Student: The target is large ribosomal subunit protein eL31 from Parvarchaeum.

Target sequence: MAEQQIITVNMRRGMEKVPPYKKAAAGAKYLRAFIKRHLKATDVKISQDVNNEIFSRGMKNPRPSIRVMCSKDDKKIVTVNLIKQS

Starting minibinder: DDPGARFIRRWYRIFQRTTEQILKANPGASKKKKRKLIRKSLKQQKKIAVSMIPEGDEHKEDIADVLDDIIEILIDTYVQ

A model of the two together, with the target as the first chain:
Amino acid sequence: MAEQQIITVNMRRGMEKVPPYKKAAAGAKYLRAFIKRHLKATDVKISQDVNNEIFSRGMKNPRPSIRVMCSKDDKKIVTVNLIKQS
Amino acid sequence: DDPGARFIRRWYRIFQRTTEQILKANPGASKKKKRKLIRKSLKQQKKIAVSMIPEGDEHKEDIADVLDDIIEILIDTYVQ
Repeated sequence: MAEQQIITVNMRRGMEKVPPYKKAAAGAKYLRAFIKRHLKATDVKISQDVNNEIFSRGMKNPRPSIRVMCSKDDKKIVTVNLIKQS
Repeated sequence: DDPGARFIRRWYRIFQRTTEQILKANPGASKKKKRKLIRKSLKQQKKIAVSMIPEGDEHKEDIADVLDDIIEILIDTYVQ
């Protein structure tokens, strides 16, 4: 049975010292590392919708935070899905 | 719009499509083999992309680095 939780991840710390073209990619890398550490995951599966959201404003002006649903299974693999506002 | 940003977005879409095509063609491959196949193909596409950037472009190295980052992000997304 997967344990689910909603997390708003602030990626600003991962992007502040990064050249402009690299900021969004740095945010995506920061997100994976954060979830792996925060939820003590053995592996993290980021959905493509999450990547698309991080890159949605281009590479130089990513939003500093992202809201995600994290589902951790009994093998400690965390699946990360985007929470869209409706 | 920033031409470098549009260039990266275009190649992001190309890398996405290529990754999906490789996985569709190799459904029984191991995770290790899938990663290898995708990385090899996307690195070749990156070489083509970077060759299109003039040598004097001040952002050429950063764009090439971003394309490398995108390759690994897509592999990690699709082949976990």

All structures and binding effects here are computed predictions, not laboratory measurements.

In the binder, Tyr12 hydrogen-bonds to target Gln48 and Asn52 and rests on Phe55, while Gln80 touches target Lys45. Should Y12F+Q80M bind worse than the starting design?

Tutor: No, it is predicted to bind about as well. Phe12 meets target Asn51 and Phe55, and Met80 lies against target Asp43 and Lys45. The tyrosine's hydrogen bonds may be dispensable, though the second mutation could mask a cost. The start remains the working design.

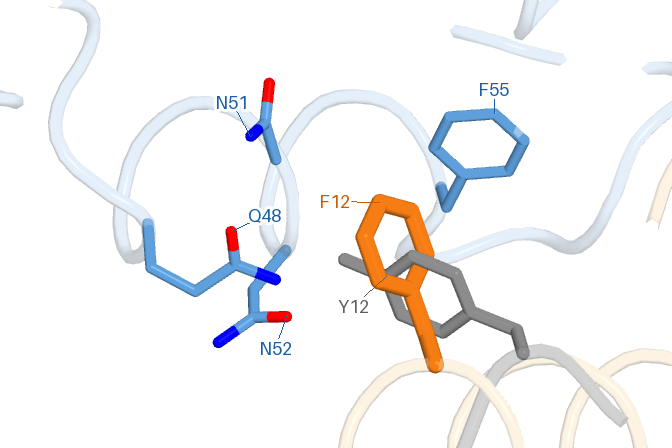
Y12F is shown with the old side chain gray, the new one orange, and target Gln48, Asn51, Asn52 and Phe55 blue. In every panel, a dashed line is a polar contact in that particular model; a bond that most other predictions lack is treated as absent in the text.

Student: Is binding preserved when Y12D replaces that same tyrosine?

Tutor: No, predicted binding is greatly reduced, and the binder cannot be placed reliably. A short, charged side chain is probably a poor partner for the ring of target Phe55.

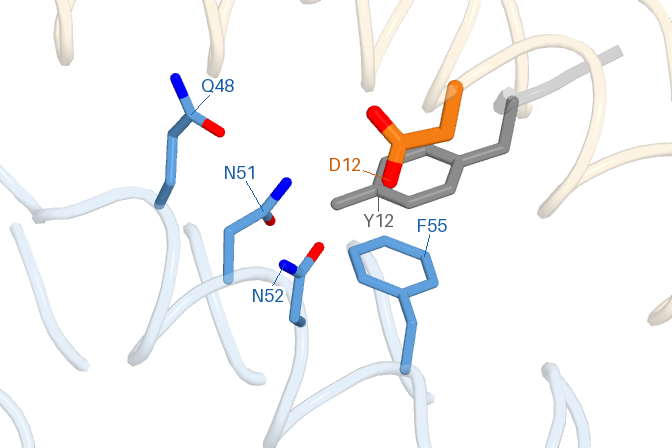
Y12D is shown with target Gln48, Asn51, Asn52 and Phe55.

Student: His59, in the binder's third helix, leans on target Tyr21. Is H59L a gain, loss, or wash?

Tutor: A predicted loss. No dependable arrangement of the complex emerges, so contacts cannot tell us why.

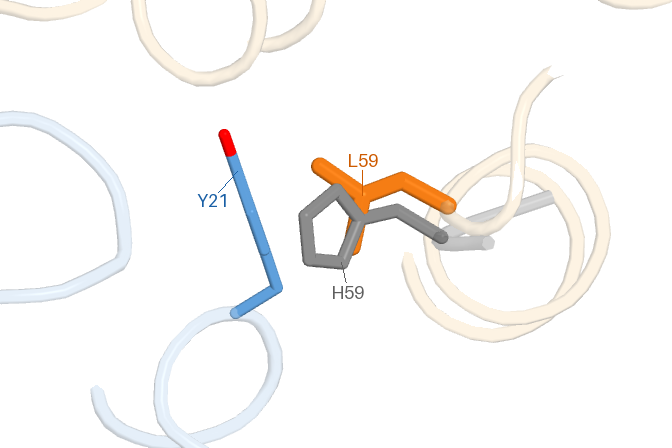
H59L is shown beside target Tyr21.

Student: Binder Asp65 forms a salt bridge with target Lys22, while Thr77 touches target Ser47 and Gln48 and hydrogen-bonds to Asn51. Verdict on D65W+T77L?

Tutor: Strongly detrimental in the prediction, with no trustworthy placement. Bulky hydrophobic groups replace two polar contacts, and either mutation could be responsible.

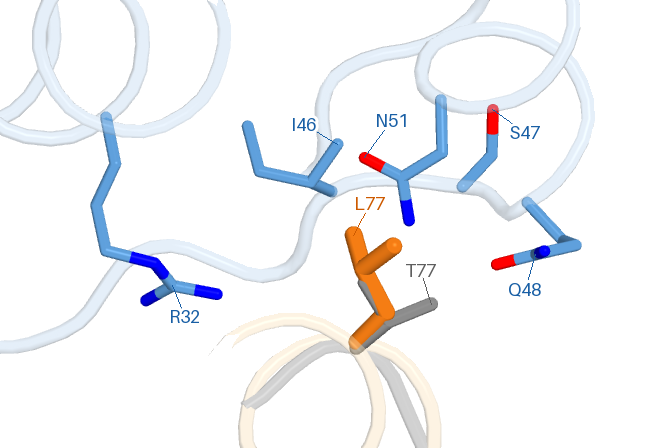
T77L is overlaid on the earlier design's pose, with target Arg32, Ile46, Ser47, Gln48 and Asn51.

Student: Staying with that threonine, predict the effect of T77G on complex formation.

Tutor: Complex formation is predicted to be strongly favored. Gly77 only grazes target Ile46, Ser47, Gln48 and Asn51, but binder Gln16 trades its contact with target Gln48 for a hydrogen bond to Asn52, and binder Ile70 reaches target Phe55. Removing the side chain may let the helix settle better. T77G enters the working design.

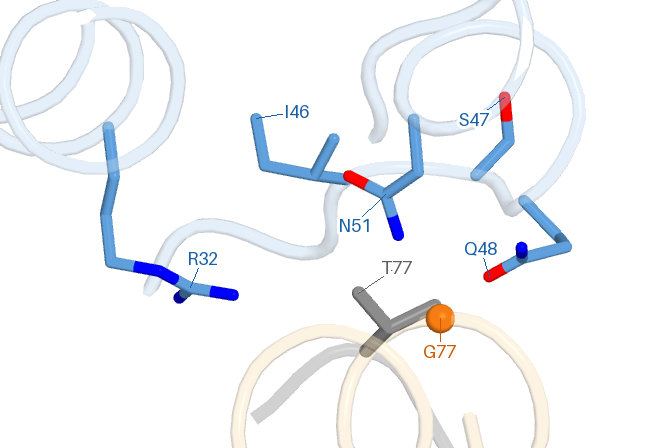
T77G is shown with target Arg32, Ile46, Ser47, Gln48 and Asn51.

Student: Asp2, in a binder loop, touches and hydrogen-bonds to target Tyr21 and pairs with Lys60. If I introduce D2E, does binding go down?

Tutor: Yes, it is expected to drop. Glu2 keeps the salt bridge but leaves Tyr21, and binder Ile63 and Val66 lose contact with target Tyr21 and Met59, respectively. The extra length may disturb this patch.

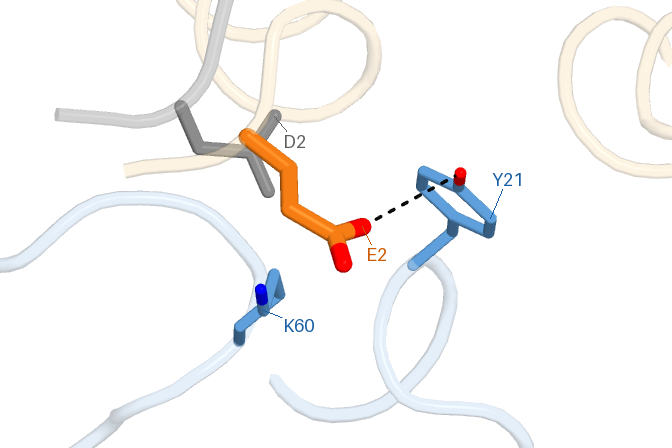
D2E is shown with target Tyr21 and Lys60.

Student: Back at binder His59, against target Tyr21, should H59N bind worse than the working design?

Tutor: Yes, it is predicted to be worse. Asn59 still touches Tyr21, but binder Asp2 no longer rests on that ring, nor Asp62 on target Lys22. Since leucine also fares worse, histidine's flat ring may suit this spot.

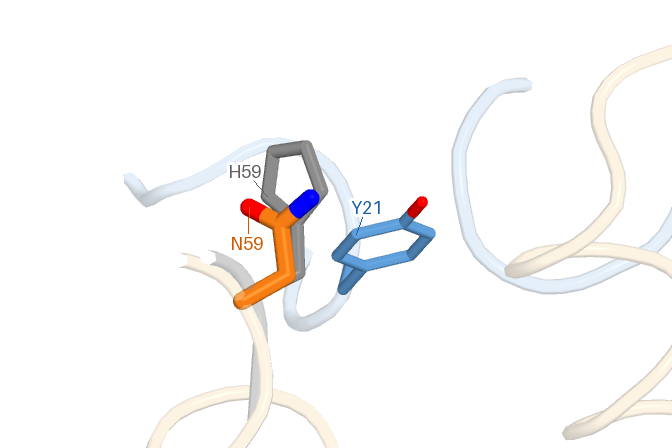
H59N is shown beside target Tyr21.

Student: Binder Asp69 sits against target Ala25 and Lys29, forming a salt bridge with the lysine. Is binding preserved in D69N?

Tutor: No, predicted binding falls sharply. Asn69 merely brushes Ala25. Asparagine is similar in size but neutral, which suggests that the negative charge is what matters.

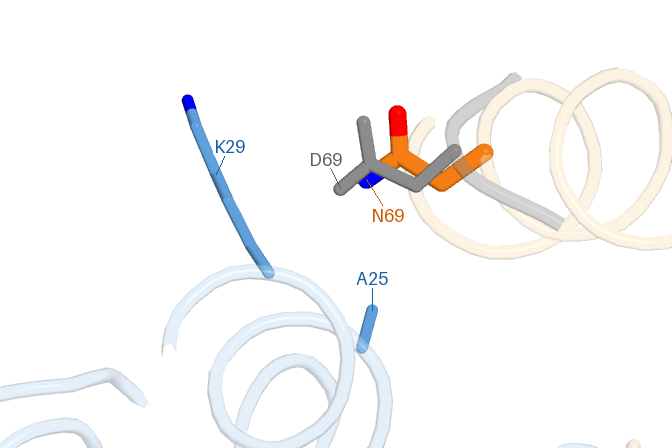
D69N is shown with target Ala25 and Lys29.

Student: Binder Ile73 nestles against target Ala25, Asn51 and Phe55, and its backbone hydrogen-bonds to Asn51. Quick check on I73P: gain, loss, or wash?

Tutor: A large predicted loss, leaving the binder's position uncertain. Proline lacks the amide hydrogen a helix needs, so it probably distorts the third helix as well as removing a hydrophobic anchor.

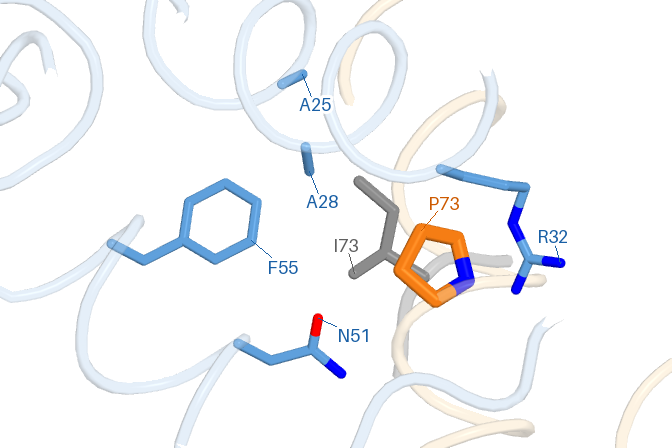
I73P is shown with target Ala25, Ala28, Arg32, Asn51 and Phe55.

Student: Binder Asp69 has that bridge to target Lys29, while Leu74 just skims target Gln48. Verdict on D69G+L74I?

Tutor: Predicted to be very detrimental, with no reliable docking. Losing the charge could suffice, judging from D69N, but the two mutations cannot be separated here.

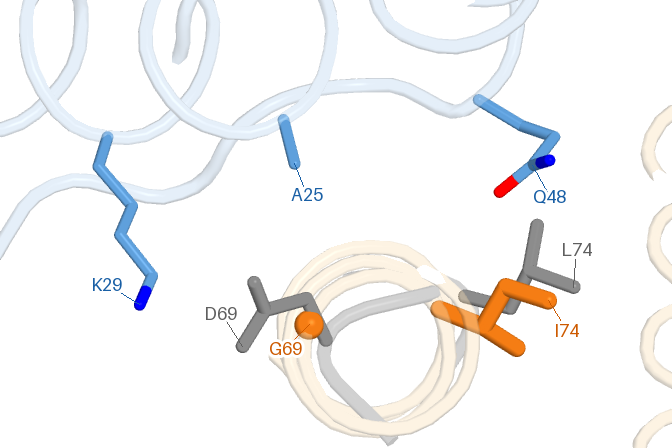
D69G+L74I is shown with target Ala25, Lys29 and Gln48.

Student: Binder Asp76 makes a salt bridge with target Arg32. What does D76F do to complex formation?

Tutor: It is predicted to disfavor it strongly. Phe76 lies against Arg32, and binder Gln80 loses a hydrogen bond to the backbone of target Ile46. An aromatic contact apparently cannot replace the charge pair.

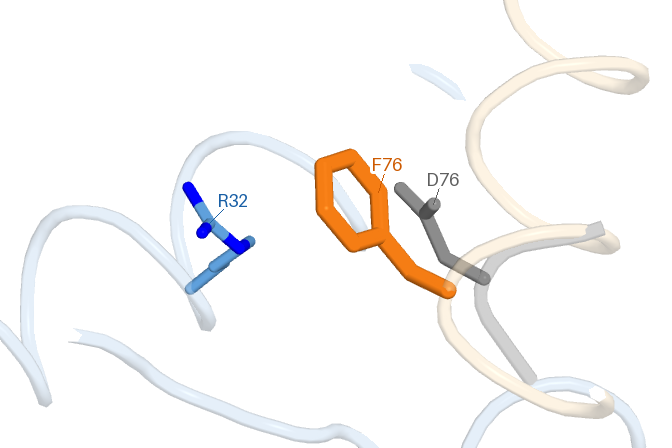
D76F is shown beside target Arg32.

Student: Binder Ile63 touches target Tyr21. If I introduce I63V, does binding go down?

Tutor: Yes, modelled binding drops. Val63 has no lasting contact with the target, probably because, one carbon smaller, it falls short of the ring.

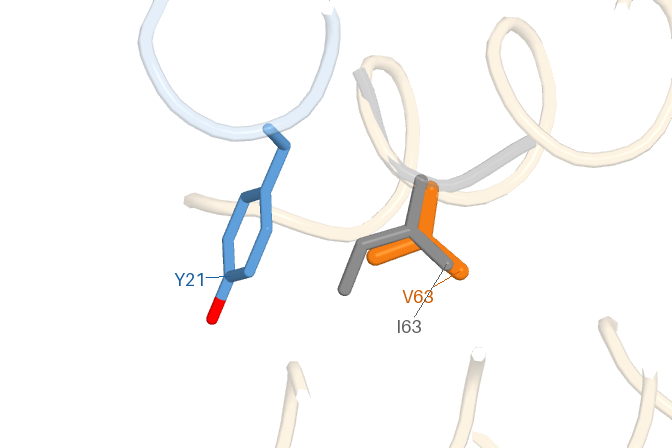
I63V is shown beside target Tyr21.

Student: Binder Asp76 pairs with target Arg32, and Gly77 lightly meets target Ile46 through Gln48 and Asn51. Should D76N+G77I bind worse than the working design?

Tutor: Yes, the prediction is worse. Asn76 touches Arg32 and hydrogen-bonds to the target backbone at Val44 and Ile46, while Ile77 contacts Gln48 and Asn51. Yet the salt bridge goes, as do hydrogen bonds from binder Tyr12 and Gln16 to target Asn52. Lost charge, added bulk or both may outweigh the new contacts.

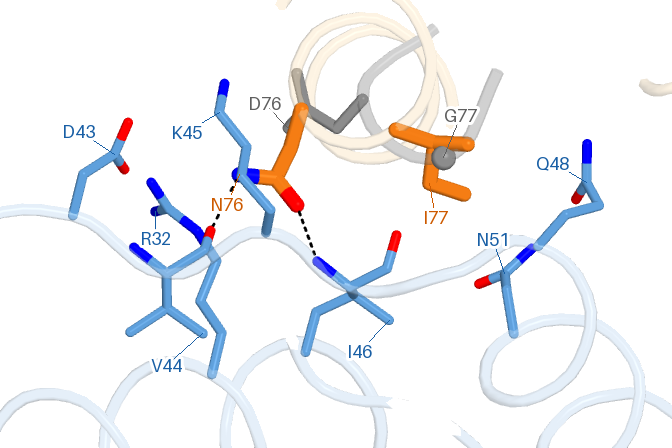
D76N+G77I is shown with target Arg32, Asp43, Val44, Lys45, Ile46, Gln48 and Asn51.

Student: In the working design, Tyr12 still hydrogen-bonds to target Gln48 and Asn52 and rests on Phe55. Is binding preserved in Y12L?

Tutor: Preserved and greatly improved, by prediction. Leu12 keeps the Phe55 contact, and the binder shifts. Its Ile8 reaches target Phe55, its Arg9 meets target Ser56, and its Gln16 hydrogen-bonds to the backbone of target Gln48, while its Asp2 releases target Tyr21 and Lys60. Considering the phenylalanine and aspartate variants too, this position seems to suit a hydrophobic group, with a smaller one allowing a better fit. Y12L joins T77G in the working design.

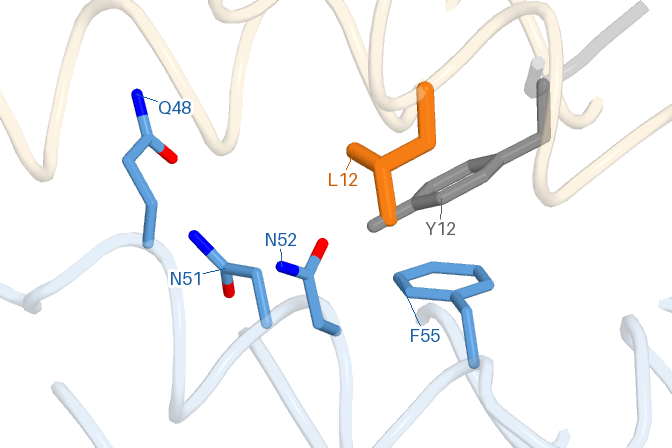
Y12L is shown with target Gln48, Asn51, Asn52 and Phe55.

Student: Binder Asp65 now touches and hydrogen-bonds to target Tyr21, besides pairing with Lys22. D65V: gain, loss, or wash?

Tutor: A predicted wash. Val65 stays against Tyr21 without either polar interaction, so those may add little, or hydrophobic contact may compensate. The working design keeps Asp65.

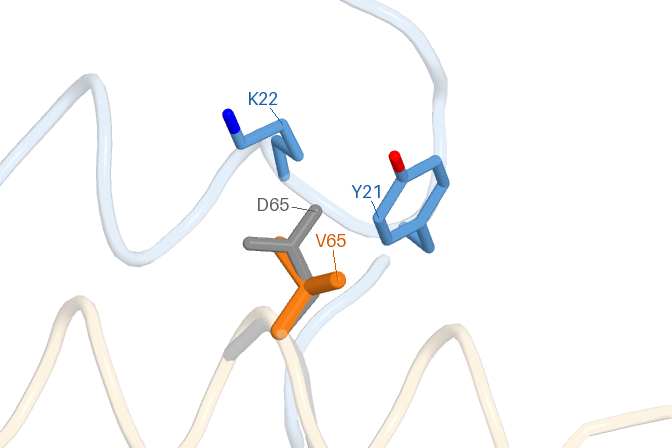
D65V is shown with target Tyr21 and Lys22.

Student: Arg13 and Gln45, in the binder's first and second helices, have no consistent contact with the target. Verdict on R13N+Q45L?

Tutor: Predicted to be beneficial, and both are carried forward. Neither new residue engages the target steadily. Binder Leu12 gains contact with target Asn51, and Gln16 moves a hydrogen bond from the target's Gln48 backbone to Asn51, while binder Ile73 and Tyr78 leave target Phe55 and Gln48, respectively. The effect seems indirect; the contacts neither explain it nor single out one mutation.

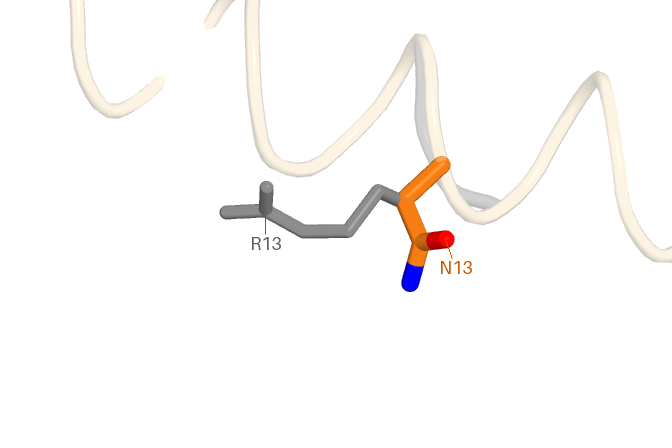
R13N is shown with no target residue near enough to draw.

Student: Which design is best overall?

Tutor: The one carrying Y12L+R13N+Q45L+T77G, which is predicted to bind far better than the start, with a confidently modelled interface.

Final sequence: DDPGARFIRRWLNIFQRTTEQILKANPGASKKKKRKLIRKSLKQLKKIAVSMIPEGDEHKEDIADVLDDIIEILIDGYVQ

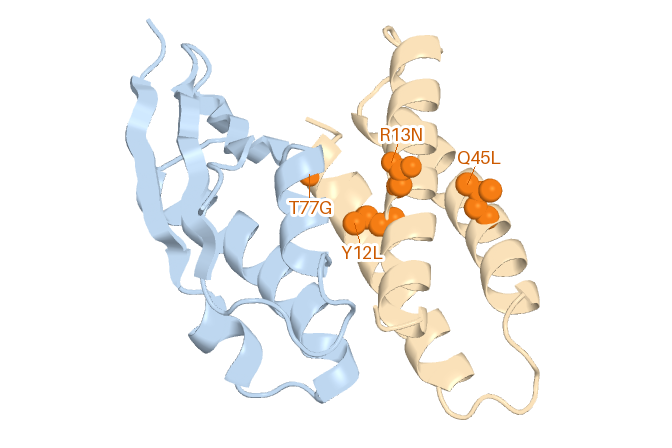
The final complex is shown with the target pale blue, the binder pale orange, and side chains that differ from the start as orange spheres.

Student: What does this target want from a binder?

Tutor: The predictions favor acidic residues along the third helix, facing the target's basic ones. Binder Asp69, paired with target Lys22 and Lys29, is the clearest case, followed by Asp76 beside target Arg32. Position 65 tolerates valine.

They also favor hydrophobic cover: binder Ile8, Leu12 and Ile70 around target Phe55, binder Ile63 and Val66 on target Met59, and binder Ile73 against target Ala25 and Ala28. Binder Gln16 supplies hydrogen bonds to target Asn51 and Asn52, and glycine suits position 77, where the backbone hydrogen-bonds to that of target Ile46.

In the binder, they argue against neutralizing 69 or 76, proline at 73, aspartate at 12, bulk at 77 and shortening Ile63. Lengthening Asp2 or replacing His59 also looks unfavorable, at least before the binder shifts.